# Designing a minibinder against archaeal RNA polymerase subunit H

An aspartate stands out at this site, carrying a negative charge on a loop between two strands, right beside a greasy valine. It belongs to our target, subunit H of an archaeal DNA-directed RNA polymerase, and the binder facing it is a helical protein of 94 residues. Every structure here, and every gain, loss or tie, comes from calculation rather than experiment.

Target sequence: MSKQPEHNLVPKHEVLSEEESKKFFESTGLSPDQLPKINSNDAAIKAQKAEAGRVVKITRKSDVDGKSELVYYRVVPE

Starting binder: SSKAERIALEKIALAALKAPKNPKEALKKFFKDVESGGEAADDEATARAIKRLYDRVLRQLDEDERKRKKAAKKVNAKAVIYIAVNRVLDEVES

That aspartate is the target's Asp63. The binder's first helix lies against its loop, while the fifth helix crosses the target's Leu70 to Arg74 strand and reaches Pro36. Between these helices in sequence, a binder loop meets the target's Ser27 to Gly29. Each step makes one replacement in the working design, the best binder so far.

## The Gln34 edge and the Asp63 loop

Step 1, R87T in the binder's fifth helix, leaves predicted affinity essentially unchanged. Arg87 hydrogen bonds to the backbone of the target's Gln34, whereas the short threonine makes no lasting contact. That bond seems to contribute little, but with no gain, arginine stays.

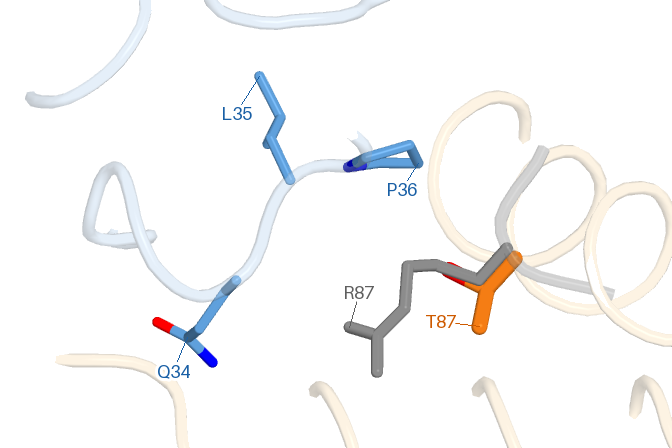
R87T beside the target's Gln34, Leu35 and Pro36, with the old side chain gray, the new one orange and target residues blue. Dashes in these pictures mark polar contacts in a single prediction; the discussion ignores those that don't recur across predictions.

Step 2, E10F in the first helix, is predicted to destabilize the complex severely. The binder's Glu10 hydrogen bonds to the target's Ser62 and to the backbone of Asp63 and Val64, and rests against Leu70. Phenylalanine yields no reliable model of the complex, so its contacts cannot be described. Its ring cannot replace those bonds, a likely reason for the loss, and it is dropped.

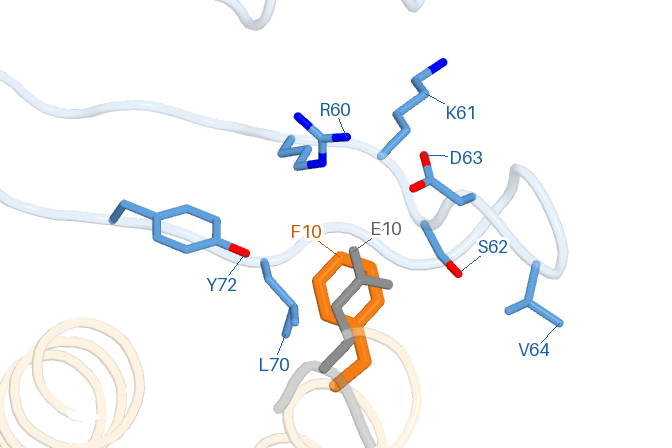
E10F with the target's Arg60 to Val64, Leu70 and Tyr72.

With R87M in step 3, predicted binding holds level. Methionine trades the arginine's backbone hydrogen bond for packing against the target's Gln34, Leu35 and Pro36. Three quite different side chains now fare alike, suggesting a tolerant position. Arg87 remains.

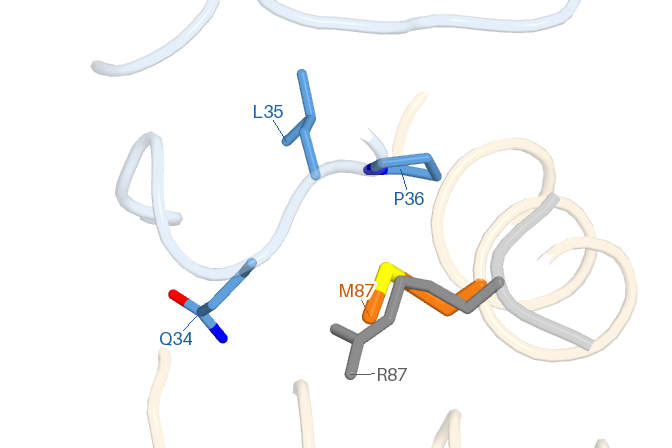
R87M near the target's Gln34, Leu35 and Pro36.

## The Leu70 strand and its neighboring loop

Step 4, Y82M in the fifth helix, is predicted to stabilize the complex. The binder's Tyr82 lies on the target's Leu70, Val71 and Tyr73; methionine keeps the first two and meets Tyr72 in place of Tyr73. The binder's Asn86 also settles against the target's Pro36, while its Arg6 loses a salt bridge to Asp63. A nonpolar side chain without the tyrosine hydroxyl may suit this greasy strand better. Met82 enters the working design.

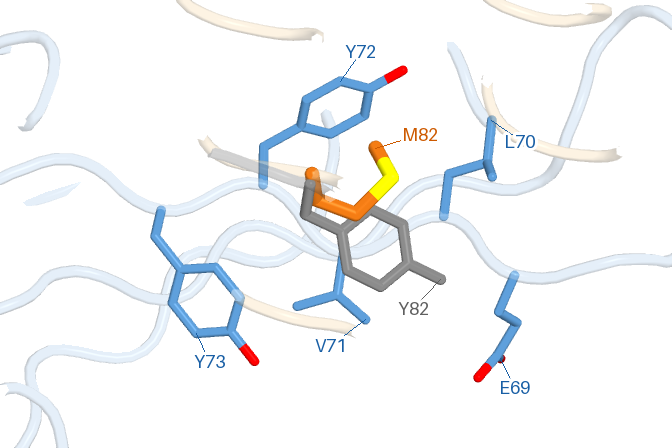
Y82M along the target's Glu69 to Tyr73.

Predicted affinity falls sharply with E10L in step 5. In the working design, the binder's Glu10 adds a salt bridge with the target's Arg60 to its loop hydrogen bonds. Leucine still touches Ser62, Val64 and Leu70 but makes none of these polar links, and the binder's Lys11 and Leu14 come away from Val64. The glutamate's bonds evidently outweigh any repulsion from nearby Asp63, and it is retained.

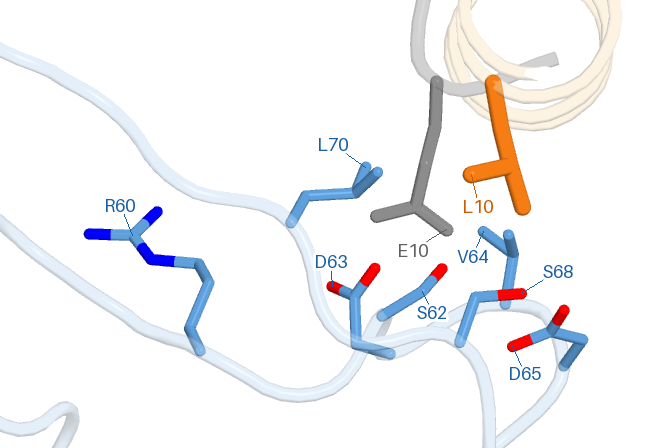
E10L with the target's Arg60, Ser62 to Asp65, Ser68 and Leu70.

Step 6, M82F, is expected neither to help nor to hurt. Phenylalanine covers the target's Leu70 and Val71 but misses Tyr72. The binder's Asn86 gains a hydrogen bond to the Val71 backbone, while Ala79, Val80 and Ile83 each lose some packing. A ring is thus acceptable here, and touching Tyr72 appears optional. Methionine stays.

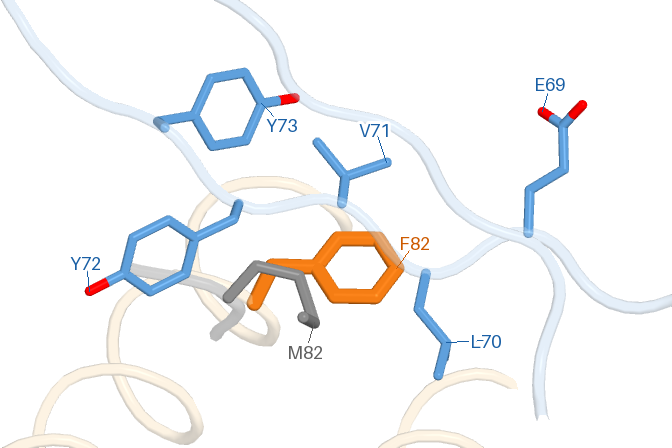
M82F against the target's Glu69 to Tyr73.

## The rim of the interface and the strand surface

Step 7, D64E in the binder's third helix, is predicted to diminish binding greatly. The binder's Asp64 only grazes the target's Leu30 and Gln34, and with glutamate no trustworthy arrangement of the complex emerges. A longer side chain might push its charge against the nonpolar Leu30, though this is conjecture. The replacement is discarded.

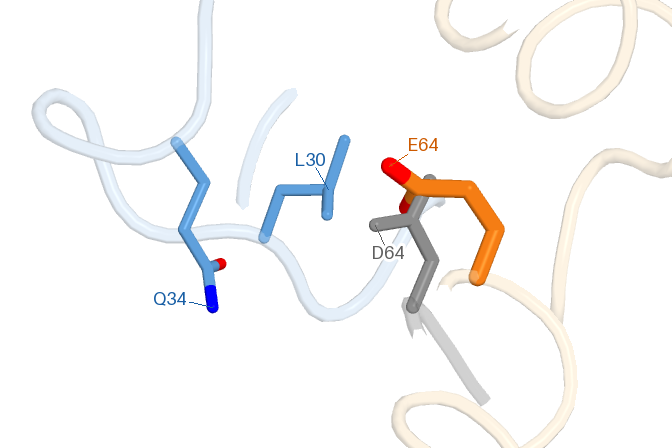
D64E near the target's Leu30 and Gln34.

L17I, step 8, is expected to hurt. The binder's Leu17, in the first helix, just brushes the target's Leu70, and isoleucine brushes Glu69 as well. The binder's Lys18 gains a salt bridge to the target's Asp65, but its Arg68, Ala79 and Met82 lose packing on Thr28, Phe24 and Val71, respectively. Branching close to the backbone may shift how the helices sit. Leucine is kept.

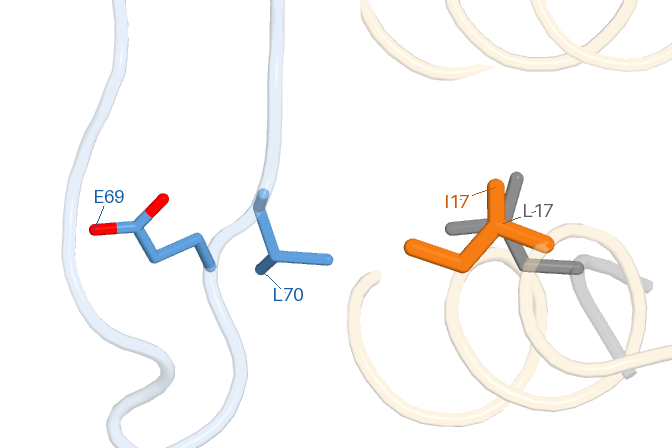
L17I beside the target's Glu69 and Leu70.

Step 9, S36A in the second helix, makes no appreciable difference to predicted affinity. Neither side chain holds a contact with the target. Elsewhere, the binder's Arg6 regains its salt bridge with Asp63 and Ala79 leaves the target's Phe24, showing that modelled contacts can shift without changing the outcome. Serine remains.

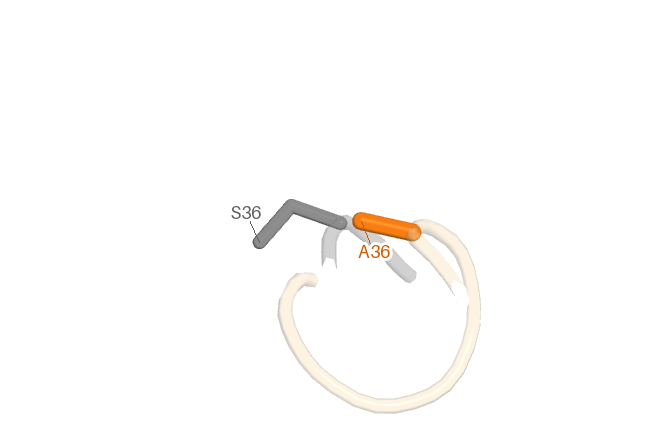
S36A, with no target residue close enough to be drawn.

In step 10, M82N is predicted to destabilize the complex strongly. Of methionine's partners on the target, Leu70, Val71 and Tyr72, asparagine retains only Val71, and the binder's Asn86 and Arg87 lose their packing on Pro36. Since methionine, phenylalanine and tyrosine all reach Leu70, the position seems to need a sizable hydrophobic surface, which a short amide lacks. Met82 stays.

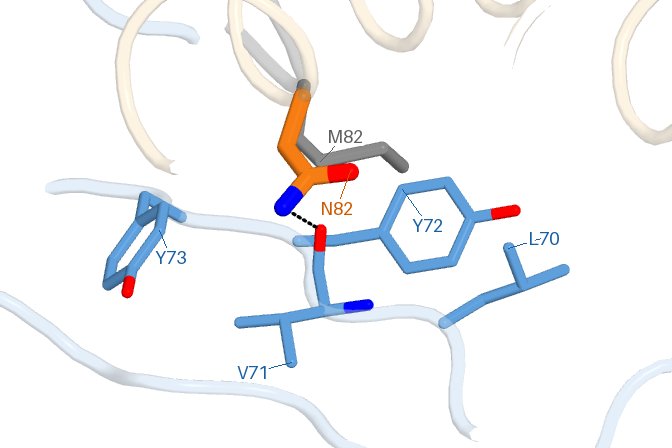
M82N over the target's Leu70 to Tyr73.

Predicted affinity falls with L17M in step 11. Methionine gives up leucine's faint touch on the target's Leu70. That loss hardly explains the result, since isoleucine keeps the touch and also fares worse. Leucine's shape may matter within the binder itself, and it remains in place.

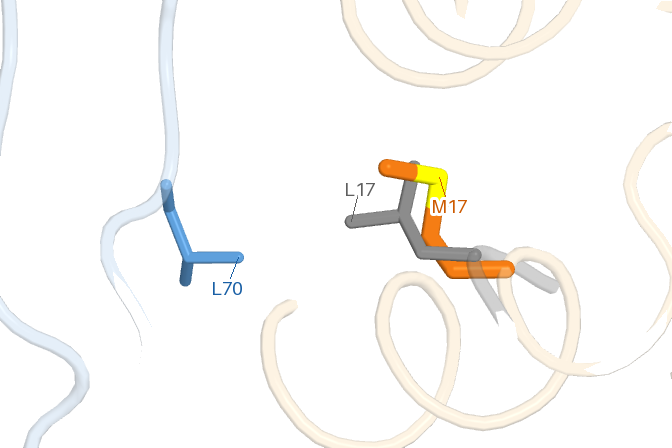
L17M near the target's Leu70.

Step 12, L14V in the first helix, is predicted to be neutral. The binder's Leu14 lies against the target's Val64 and Leu70, while the smaller valine only skims Leu70. The salt bridge from the binder's Arg6 to Asp63 returns. Either it compensates or the lost packing matters little; the working design keeps leucine.

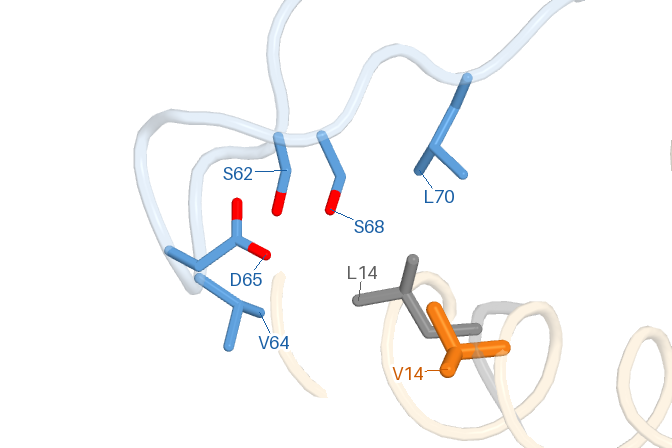
L14V with the target's Ser62, Val64, Asp65, Ser68 and Leu70.

## Around Leu30, Tyr72 and the Asp63 loop

Step 13, D64L, is predicted to boost binding. Where the binder's aspartate scarcely reaches the target's Leu30 and Gln34, leucine nestles against both. The neighbors adjust: the binder's Arg68 shifts its packing from Thr28 to Leu30, and Ile83 leaves Leu30. The binder's Asn76 swaps its backbone-to-backbone bond with Ser27 for another hydrogen bond to that residue, and now touches Thr28. Covering Leu30 with hydrocarbon instead of charge plausibly explains the gain. Leu64 is carried forward alongside Met82.

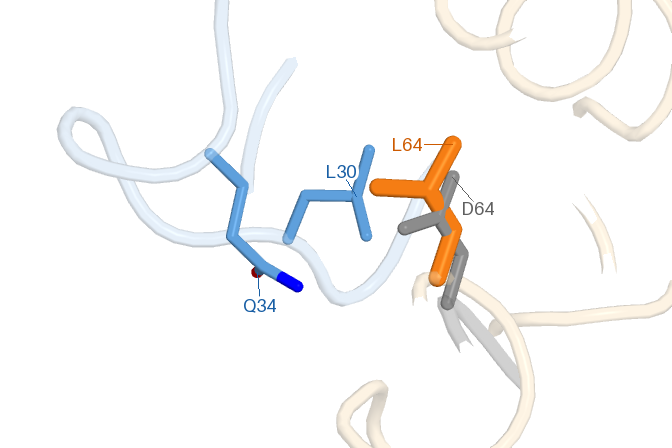
D64L against the target's Leu30 and Gln34.

L89E in step 14 leaves the predicted stability of the complex about where it was. The binder's Leu89, in the fifth helix, has no persistent target partner, and glutamate only grazes Tyr72. A charge seems harmless at this margin but offers no advantage, so it is not adopted.

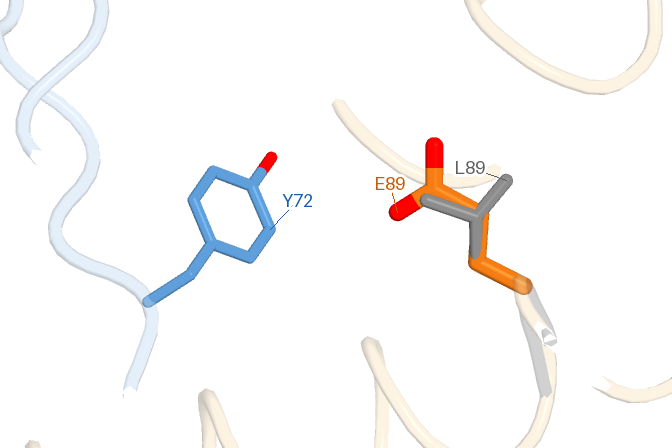
L89E near the target's Tyr72.

Step 15, L64A, is expected to hurt badly. Alanine loses leucine's contact with the target's Gln34 and hardly reaches Leu30. The binder's Ile83 returns to Leu30, but its Arg68 loses a hydrogen bond to the Thr28 backbone, and Ile7 and Glu10 no longer press against Asp63. Being nonpolar is apparently not enough without the bulk to fill the space. Leucine stays.

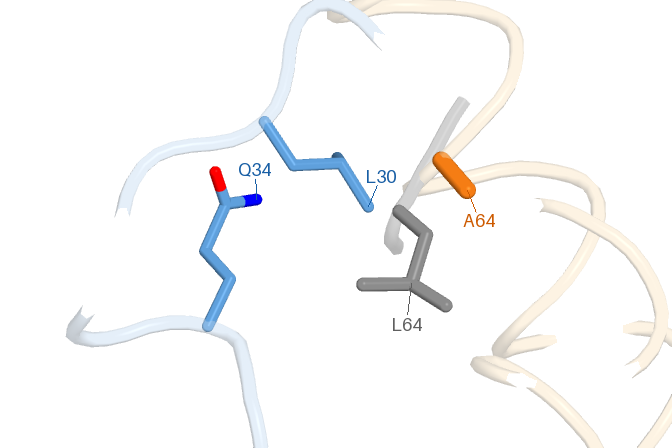
L64A facing the target's Leu30 and Gln34.

For K69L in the binder's loop, step 16, predicted affinity is much the same. Lysine and leucine both make a backbone-to-backbone hydrogen bond with the target's Gly29, and leucine adds some packing there. A main-chain bond can survive a change of side chain, which probably explains the tolerance. Lys69 is retained.

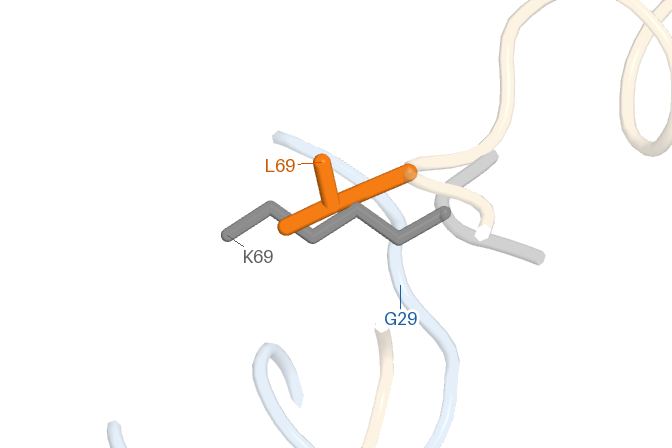
K69L beside the target's Gly29.

Step 17, L64P, is predicted to diminish binding steeply. Proline touches the target's Leu30 but loses Gln34. The binder's Arg68 also leaves Leu30 as Ile83 returns to it, and across the interface Glu10 loses its salt bridge with Arg60. Proline is short and has no backbone NH to support a helix, so it may both underfill the space and distort the third helix. It is set aside.

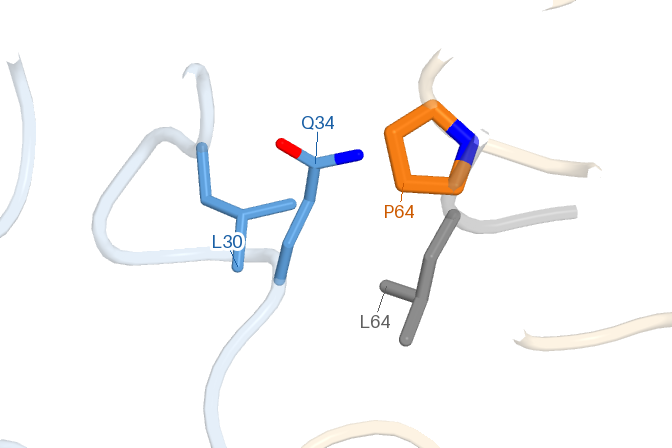
L64P with the target's Leu30 and Gln34.

Step 18 tries E10F again, now with Met82 and Leu64 present, and predicted affinity falls a long way. This time the model shows phenylalanine resting on the target's Ser62 and Leu70, with the Arg60 salt bridge and all of the glutamate's loop hydrogen bonds gone. The binder's Ile7 also loses Asp63 and Val64. As with leucine, packing seems a poor substitute for these polar bonds, and Glu10 stays.

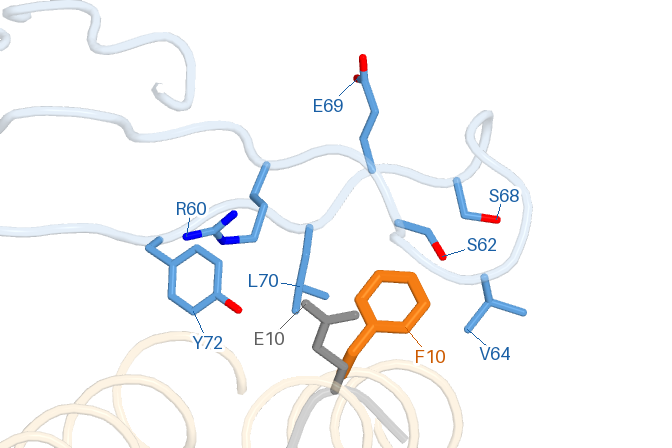
E10F with the target's Arg60, Ser62, Val64, Ser68 to Leu70 and Tyr72.

## What the target asks of a binder

The best design overall carries Y82M and D64L. It is predicted to bind far better than the starting design, and its interface is modelled with confidence.

Final binder: SSKAERIALEKIALAALKAPKNPKEALKKFFKDVESGGEAADDEATARAIKRLYDRVLRQLDELERKRKKAAKKVNAKAVIMIAVNRVLDEVES

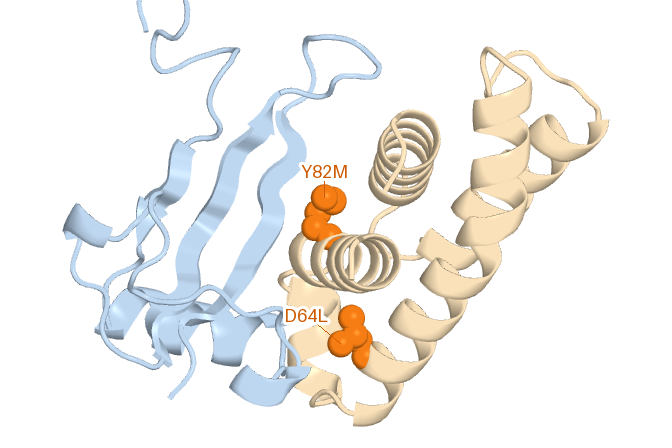
The whole final complex, with the target pale blue, the binder pale orange and side chains that differ from the start as orange spheres.

The predictions favor one polar anchor and two hydrophobic contacts. Binder position 10 does best as glutamate, pairing with the target's Arg60 and hydrogen bonding to the Ser62 to Val64 loop. Position 82 calls for methionine or phenylalanine over the target's Leu70 and Val71, and position 64 for leucine against Leu30 and Gln34. Leucine is also preferred at 17, for reasons the contacts leave open.

Binder positions 14, 36, 69, 87 and 89 tolerate the alternatives tried. The final model also has the binder's Ala79 and Ile83 on the target's Phe24, and its Asp90 paired with Arg74, though no step tests them. The predictions argue against hydrophobic replacements at binder position 10, a short polar side chain at 82, and acidic, very small or helix-breaking residues at 64.